Designing a minibinder for a SigE family sigma factor

How does a small protein grip a surface that is part grease and part charge? On this SigE family RNA polymerase sigma factor, a largely helical site mixes aromatic rings and leucines with arginines, lysine and acidic side chains. A binder must cover the nonpolar patches without cutting charged groups off from water or a partner.

Target sequence: MREQPDYVAYVRERSPRLLRTAYLLCRDWALAEDLLQATLVKAWRAWRRIEADPDPYVYRILVNTHASWTRRRWRGERPTERPADGPDPADGIGAAEDKAVLWDALGRLPHRQRATVVLRFFEDLSEPQVAAALGCSVGTVKSQTSKALAKLRVDPSVLASASREGE

Starting binder: MAEEIFEILKKLKEEGKYEKAKKIFEKAEKDEDSDFRSAMKVLDFLFYQPEEDLRRGVELLDDESLEKFLKILKEN

In silico complex, binder last:
Amino acid sequence: MREQPDYVAYVRERSPRLLRTAYLLCRDWALAEDLLQATLVKAWRAWRRIEADPDPYVYRILVNTHASWTRRRWRGERPTERPADGPDPADGIGAAEDKAVLWDALGRLPHRQRATVVLRFFEDLSEPQVAAALGCSVGTVKSQTSKALAKLRVDPSVLASASREGE
Amino acid sequence: MAEEIFEILKKLKEEGKYEKAKKIFEKAEKDEDSDFRSAMKVLDFLFYQPEEDLRRGVELLDDESLEKFLKILKEN
């Protein structure tokens, strides 16, 4: 029998990375913190059943909890995103239109495709690891990745070498 | 170190030096350390977000990541 990983140690070590992943899903730091908290509570309740690496299980909880929140928020509540607040010339963002377009396109992906891109390229998980985290087949991960990249049709520098380049 | 990094990034953004920022993030995102690469990819994303979000992203970095990124910033 393998000894269970220590929950408190896991939380201390992984929370910053998980929070960043949550931010990419929520696009709002306050929502991301709430998502992380909900995820960690659910992980704690299930912790005794985790016999090996907790990451795939915790990522699955994170993604599923966000999906549940997204369905509810679309029906009754608005996300607390940065609202439209007029031009922001002091920030100089306009000159980087390709990156801004890419990041905006990420926010418009269907939930499964968005989660796939975040896990695959920002977290550097392999296709089997993403499949485990999303509870789907590797073939589904490949299909969702291909569809997402097609929709993101901008400079692939952020998604470097993950797509069709001579792999 | 977080404050210094944030001020450097803020200045790059204010001066419109996006090609320089792109090269800096490209180098950081190729590091061998998976945790560092992941953090830098998110910080790259945050560079194009409001200043408060970027500051928060820099403040989330641990000391090792701060030291490593600051070194990259000063070399470029």

All structures and binding effects here are computational predictions, with no experimental measurement behind them. The binder meets the target mainly through its third and fourth helices. Each round mutates the incumbent, the best design so far, and is judged against it.

1. Q: What do D35Q/D53N do to the starting binder? A: Predicted affinity stays about level, and the incumbent remains. Binder D35, in helix 3, gives up salt bridges to target R14 and R17, leaving glutamine resting against R17. In helix 4, N53 loses the bridge to target R82 but still touches and hydrogen-bonds to target W29. Either these bridges are worth little, or new contacts, such as a hydrogen bond from binder Q49 to target Y23, compensate.

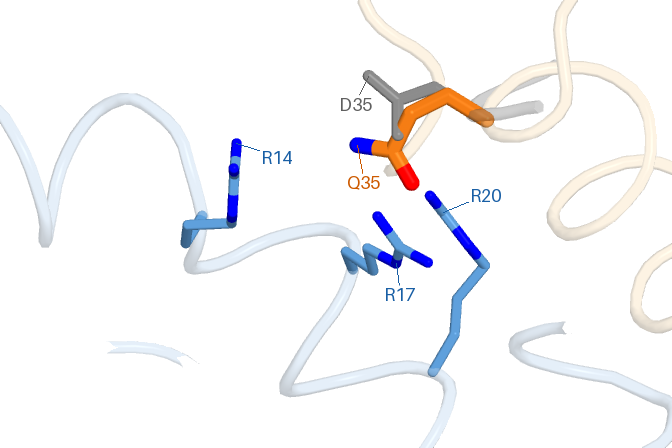
D35Q near target R14, R17 and R20, with the old side chain gray, the new one orange and target residues blue. The close-ups each come from a single predicted structure, whose polar contacts are dashed; some don't hold up in repeat predictions, and the text doesn't count them.

2. Q: How does P50A/R56K fare? A: The variant is far less likely to bind, by the model, which cannot place it reliably. Binder P50 is a loop residue without a lasting target contact, while R56, in helix 4, lies against target W29 and pairs with E33. Lysine keeps the charge but lacks arginine's flat guanidinium group, and alanine may loosen the loop. Either could be responsible.

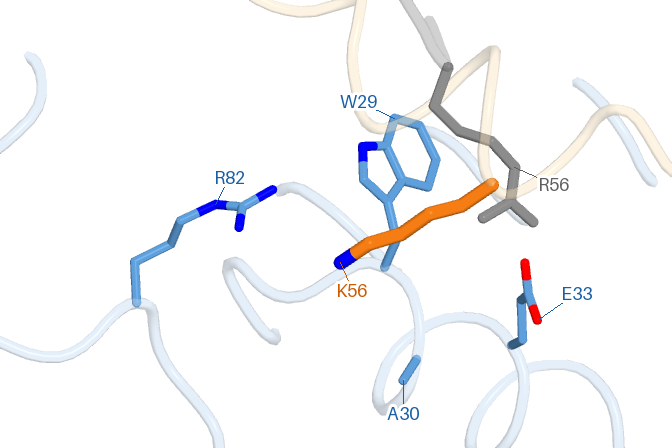
R56K laid onto the earlier design's pose, near target W29, E33 and R82.

3. Q: And R56W on its own? A: Predicted affinity falls sharply. Tryptophan still meets target W29 but cannot form the salt bridge to E33. The position appears to suit a side chain that offers both a flat face and a positive charge.

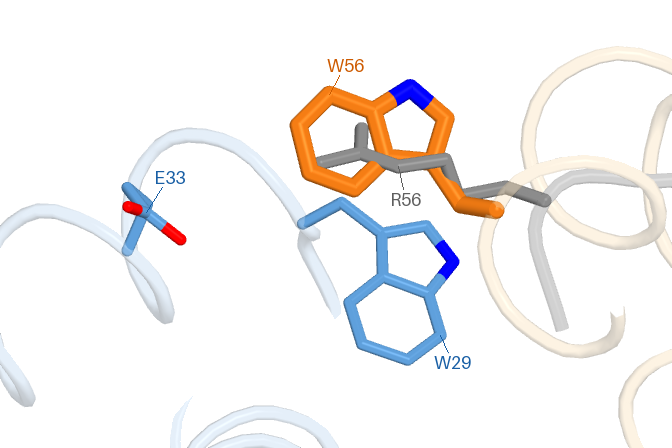
R56W beside target W29 and E33.

4. Q: What follows from F45I/P50Q? A: A much weaker binder is expected, with no dependable docking arrangement. Binder F45, in helix 3, had been touching target Y23, L24, R27 and W103. Shorter, branched isoleucine may fill that space poorly, but the simultaneous loss of the loop proline prevents a firm attribution.

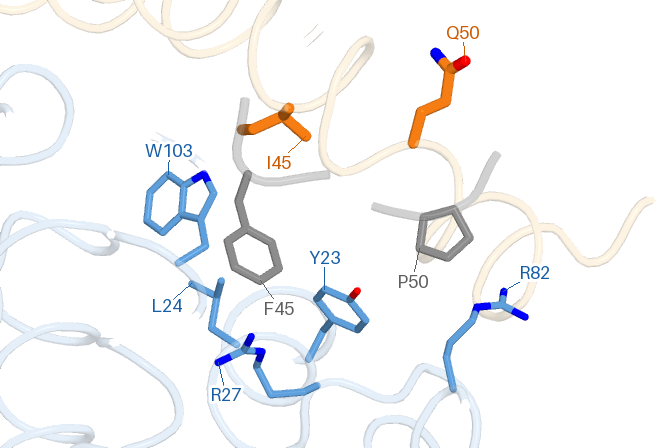
F45I/P50Q laid onto the earlier design's pose, near target Y23, L24, R27 and W103.

5. Q: What about F45M? A: Predicted affinity rises, and this becomes the incumbent. Methionine keeps the contact with target W103 and exchanges Y23, L24 and R27 for L102 and F122. Its flexible, unbranched chain probably settles into a part of this hydrophobic patch that a rigid ring reaches less well.

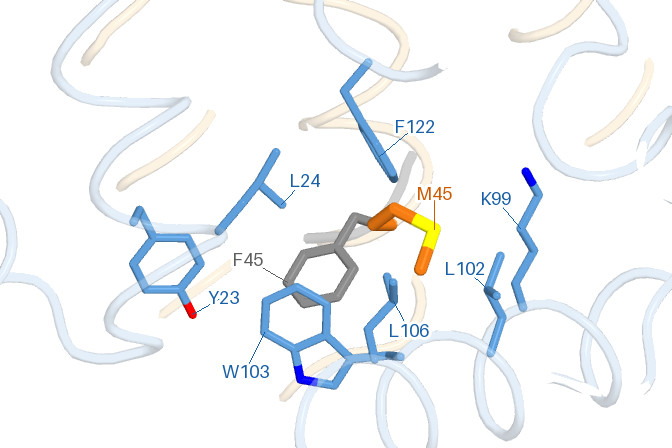
F45M among target Y23, L24, L102, W103 and F122.

6. Q: Where does A39L/Y48E lead? A: Binding becomes far less likely, by the model, and no trustworthy complex emerges. Both positions lie in binder helix 3, where A39 grazes target R20 and Y48 covers A96 and K99. Leucine might crowd the arginine, while glutamate removes a broad packing surface, though neither effect is isolated.

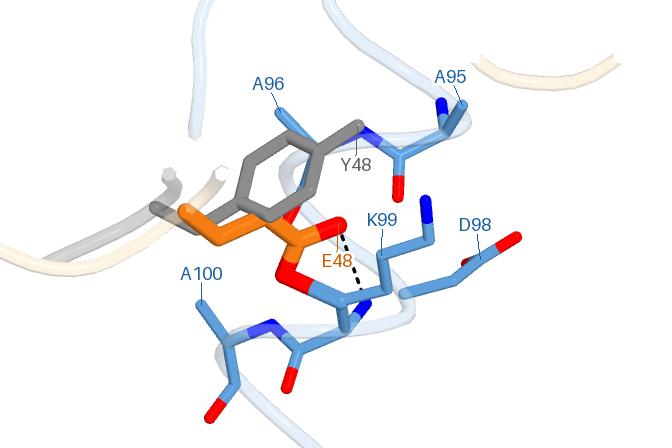
Y48E near target A95, A96, D98 and K99.

7. Q: How does the binder take A39P/L46Y? A: It is expected to be a much weaker binder. P39 touches target R20, and Y46 meets target Y23 and W29 as leucine did. However, the binder shifts, and despite some new contacts, its S34 and D35 lose their links to target R17 and R14, respectively. Proline may distort helix 3, and tyrosine's bulk may add strain.

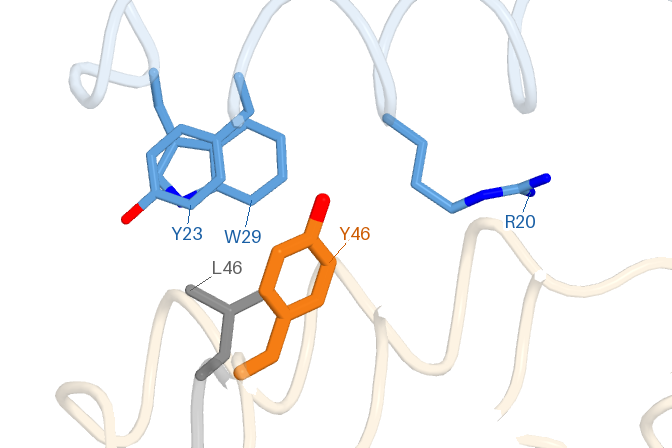
L46Y beside target R20, Y23 and W29.

8. Q: What happens with E29F/Y48I? A: Predicted affinity drops steeply, and the binder's placement becomes uncertain. Binder E29, in helix 2, has no consistent partner on the target. That casts some suspicion on replacing the Y48 ring that covers target A96 and K99, although an exposed phenylalanine could bring its own problems.

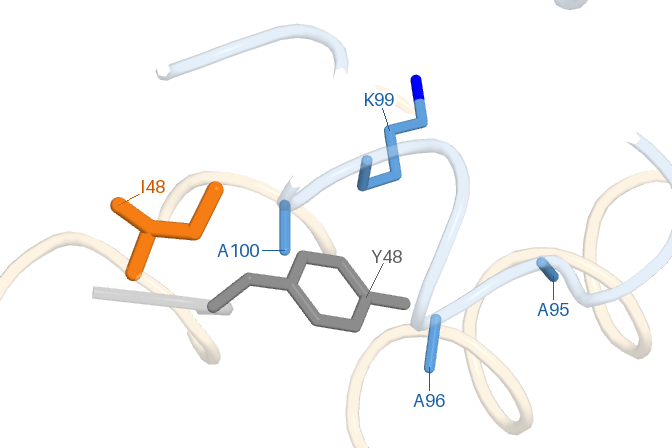
Y48I laid onto the earlier design's pose, near target A95, A96 and K99.

9. Q: What does L46F do alone? A: The variant is less likely to bind, by the model. Phenylalanine keeps leucine's neighbors, target Y23 and W29, and binder D53 even gains a hydrogen bond to Y23. The contacts do not explain the decline, but leucine may simply fit these rings better than a larger aromatic does, which would agree with round 7.

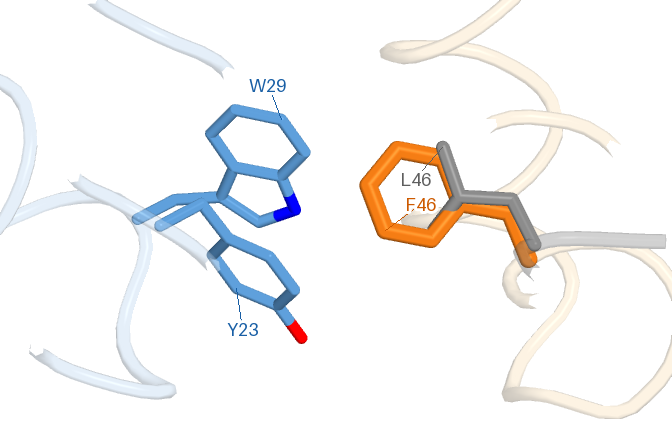
L46F beside target Y23 and W29.

10. Q: Does E29D make a difference? A: Predicted affinity is essentially unchanged, so the mutation is not kept. The shorter acid on binder helix 2 finds a hydrogen bond to target S161, near the end of that chain. Such a peripheral bond may offer little over hydrogen bonding to water.

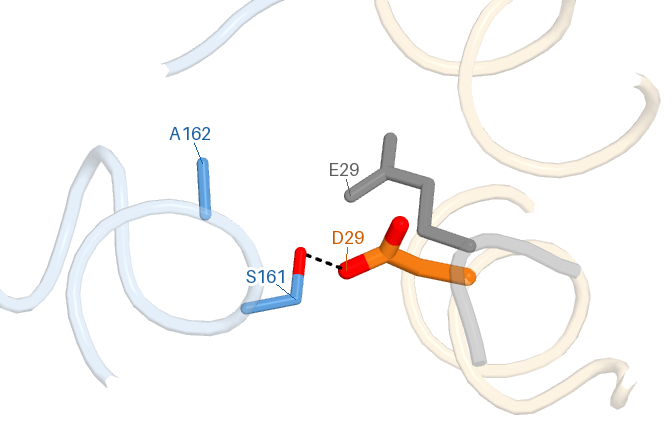
E29D near target S161 and A162.

11. Q: How does Y48F compare? A: It is about as likely to bind, by the model, and the incumbent stands. Phenylalanine covers target A96 and K99 just as tyrosine does, and binder D53 adds a backbone hydrogen bond to target W29. The hydroxyl seems dispensable, which suggests that the ring provides the useful surface.

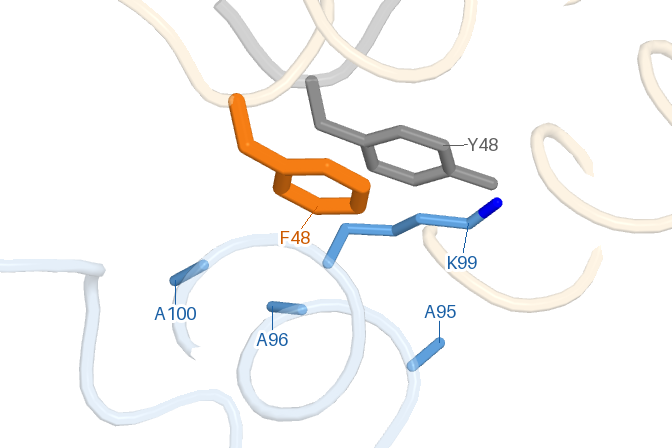
Y48F beside target A95, A96, K99 and A100.

12. Q: What comes of D44E/M45F? A: A weaker binder is expected. E44, in binder helix 3, preserves the salt bridge to target K99 and also lies against that lysine. F45 returns to target Y23 and L24, keeping W103 but leaving L102 and F122, while binder Q49 loses touch with W103. Given round 5, removing methionine is the likelier cause, though D44E is not tested alone.

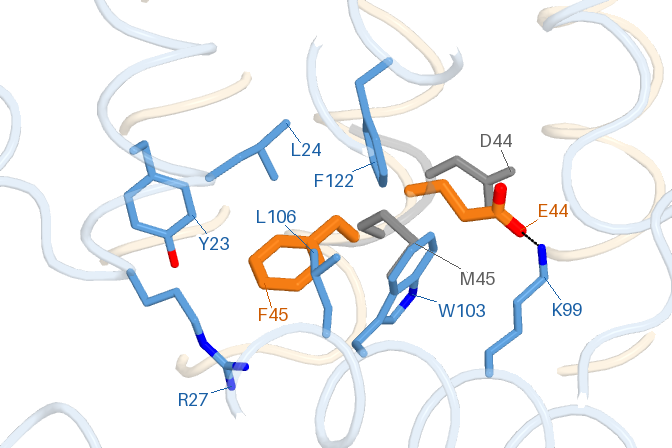
D44E/M45F among target Y23, L24, K99, W103 and F122.

13. Q: What is the effect of E29D/K41E? A: Predicted affinity falls a long way. In binder helix 3, K41 hydrogen-bonds to the target F121 backbone and pairs with D124; glutamate loses both links, retaining only contact with F122. Binder S34, D35 and R37 also lose polar links, and D29 finds no regular partner. Since E29D alone was neutral, the likely cause is putting a negative charge near target D124.

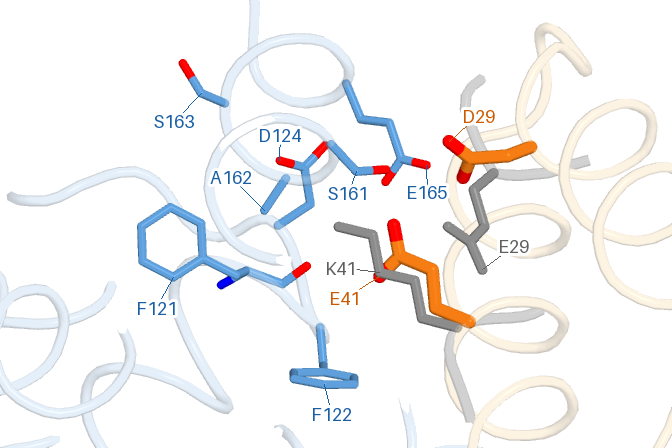
E29D/K41E with target F121, F122, D124 and S161.

14. Q: How does M45P/Y48D turn out? A: The model makes it far less likely to bind and gives it no reliable position. The binder loses both the methionine against target L102, W103 and F122 and the ring over A96 and K99. Proline may also disrupt helix 3, so there are several plausible causes.

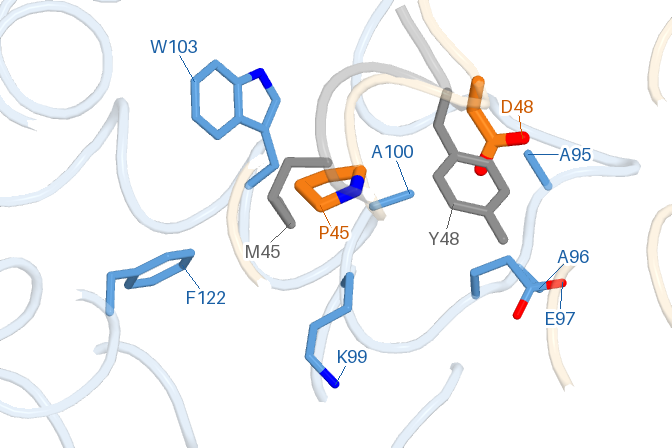
M45P/Y48D near target A96, K99, W103 and F122.

15. Q: What does V42T bring? A: It is expected to be a stronger binder and takes over as incumbent, with M45 retained. Threonine, in helix 3, touches target R20 and L24 just as valine did, so the contacts leave the gain unexplained. A hydroxyl on a similarly shaped side chain may suit this border between charged and nonpolar groups.

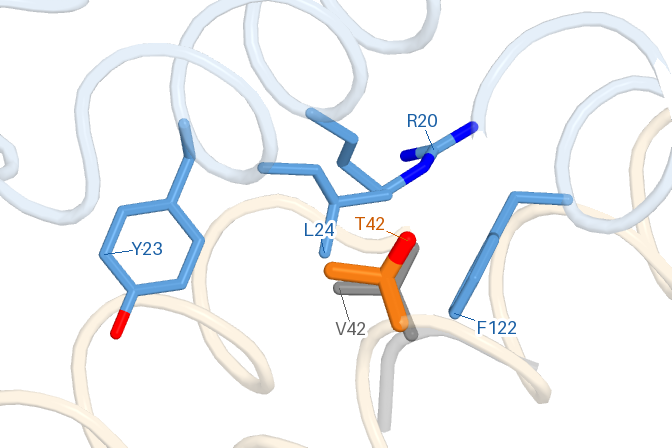
V42T among target R20, Y23, L24 and F122.

16. Q: What is the outcome of E29I/S38L? A: Predicted affinity goes up, and both mutations join the incumbent. In helix 3, binder S38 had hydrogen-bonded to target E123 and the F122 backbone. Leucine instead nestles against R17, R20 and F122, plausibly using the arginines' hydrocarbon stems. Binder D44 and M45 gain packing with target K99, and L60 a backbone hydrogen bond to R20, while T42 loses target L24 and Q49 its hydrogen bond to W103. I29 makes no lasting contact, so L38 is the more obvious explanation, but the pair is never separated.

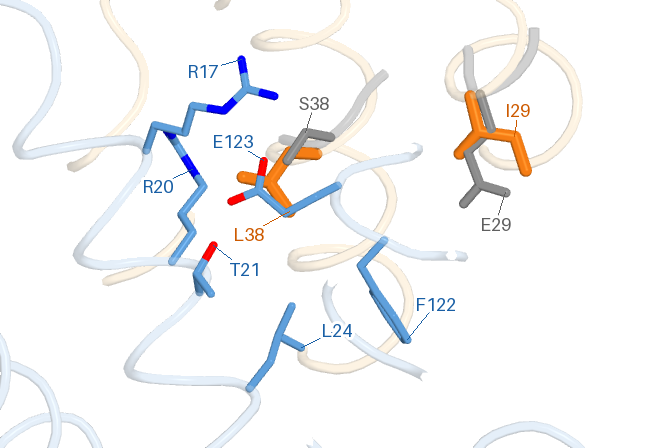
E29I/S38L with target R17, R20, F122 and E123.

17. Q: How does D35W perform? A: It is less likely to bind, by the model. Tryptophan spreads across target E13, R14 and R17, replacing salt bridges to the arginines. Those bridges went without a net penalty in round 1, so their loss may be only part of the story; a bulky ring may also sit poorly among charged groups.

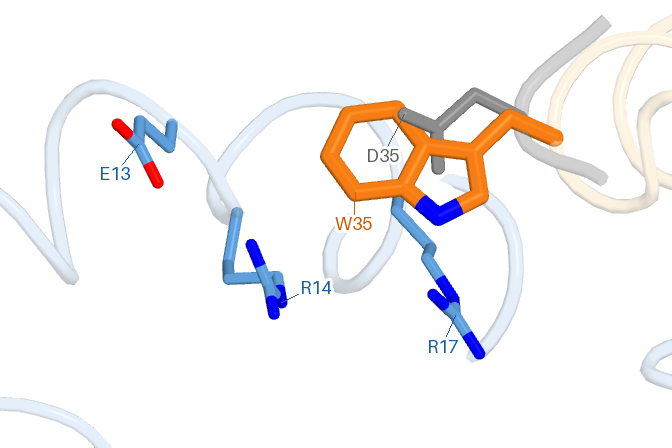
D35W beside target E13, R14 and R17.

18. Q: What results from R56A/G57A? A: Predicted affinity falls, and the incumbent stays. Both alanines in helix 4 touch target W29, which G57 only brushed, but the salt bridge to target E33 disappears. This fits the earlier losses on replacing binder R56, although the milder decline than with R56W is unexplained and G57A's share is unknown.

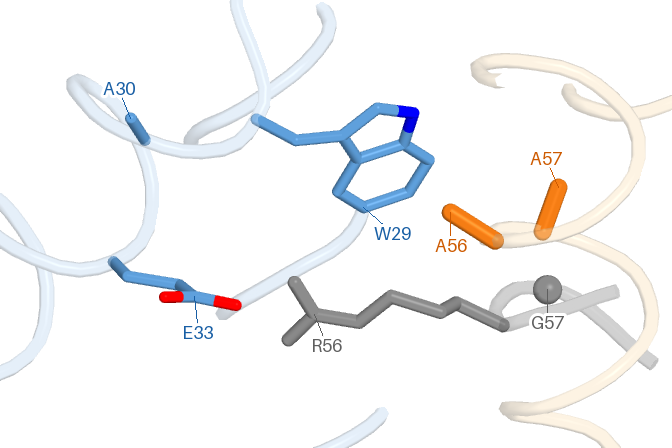
R56A/G57A near target W29, A30 and E33.

The best design is the incumbent from round 16, carrying E29I/S38L/T42 substitution V42T and F45M. It is expected to be a much stronger binder than the start, and its interface is predicted with confidence.

Final binder: MAEEIFEILKKLKEEGKYEKAKKIFEKAIKDEDSDFRLAMKTLDMLFYQPEEDLRRGVELLDDESLEKFLKILKEN

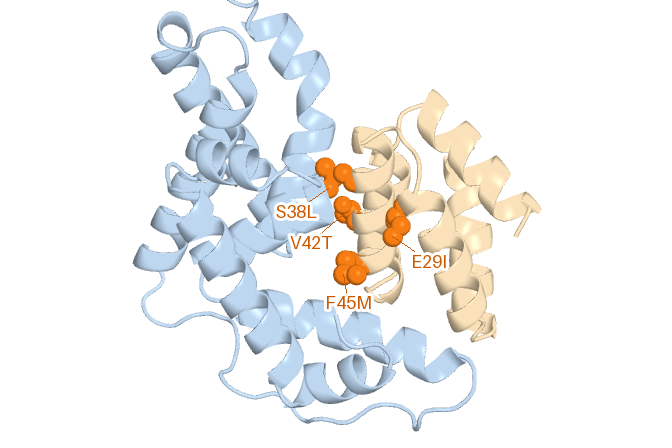
The final complex, with the target pale blue, the binder pale orange and side chains that differ from the start as orange spheres.

What, then, does this target want? The predictions favor a largely nonpolar face on binder helix 3. That means flexible methionine at 45 against target K99, L102 and W103, leucine at 46 against Y23 and W29, and an aromatic ring at 48 over A96 and K99. They also favor threonine at 42, which ends up beside target Y23, and probably leucine at 38 against R17, R20 and F122.

Around that face, the predictions favor keeping binder K41 opposite target D124, and R56 against target W29 and E33. Binder R37 with target D124, D44 with K99, and L60 with P16, L19, R20 and W29 complete the modelled grip, though their individual worth is untested. Binder positions 35 and 53 tolerate neutral amides when changed together.

The changes to avoid, on these predictions, are charge reversal at binder position 41, replacement of R56, and bulky rings at 35 or 46. Prolines in helix 3, loss of P50 and nonaromatic residues at 48 also look risky, though each appears only alongside another mutation.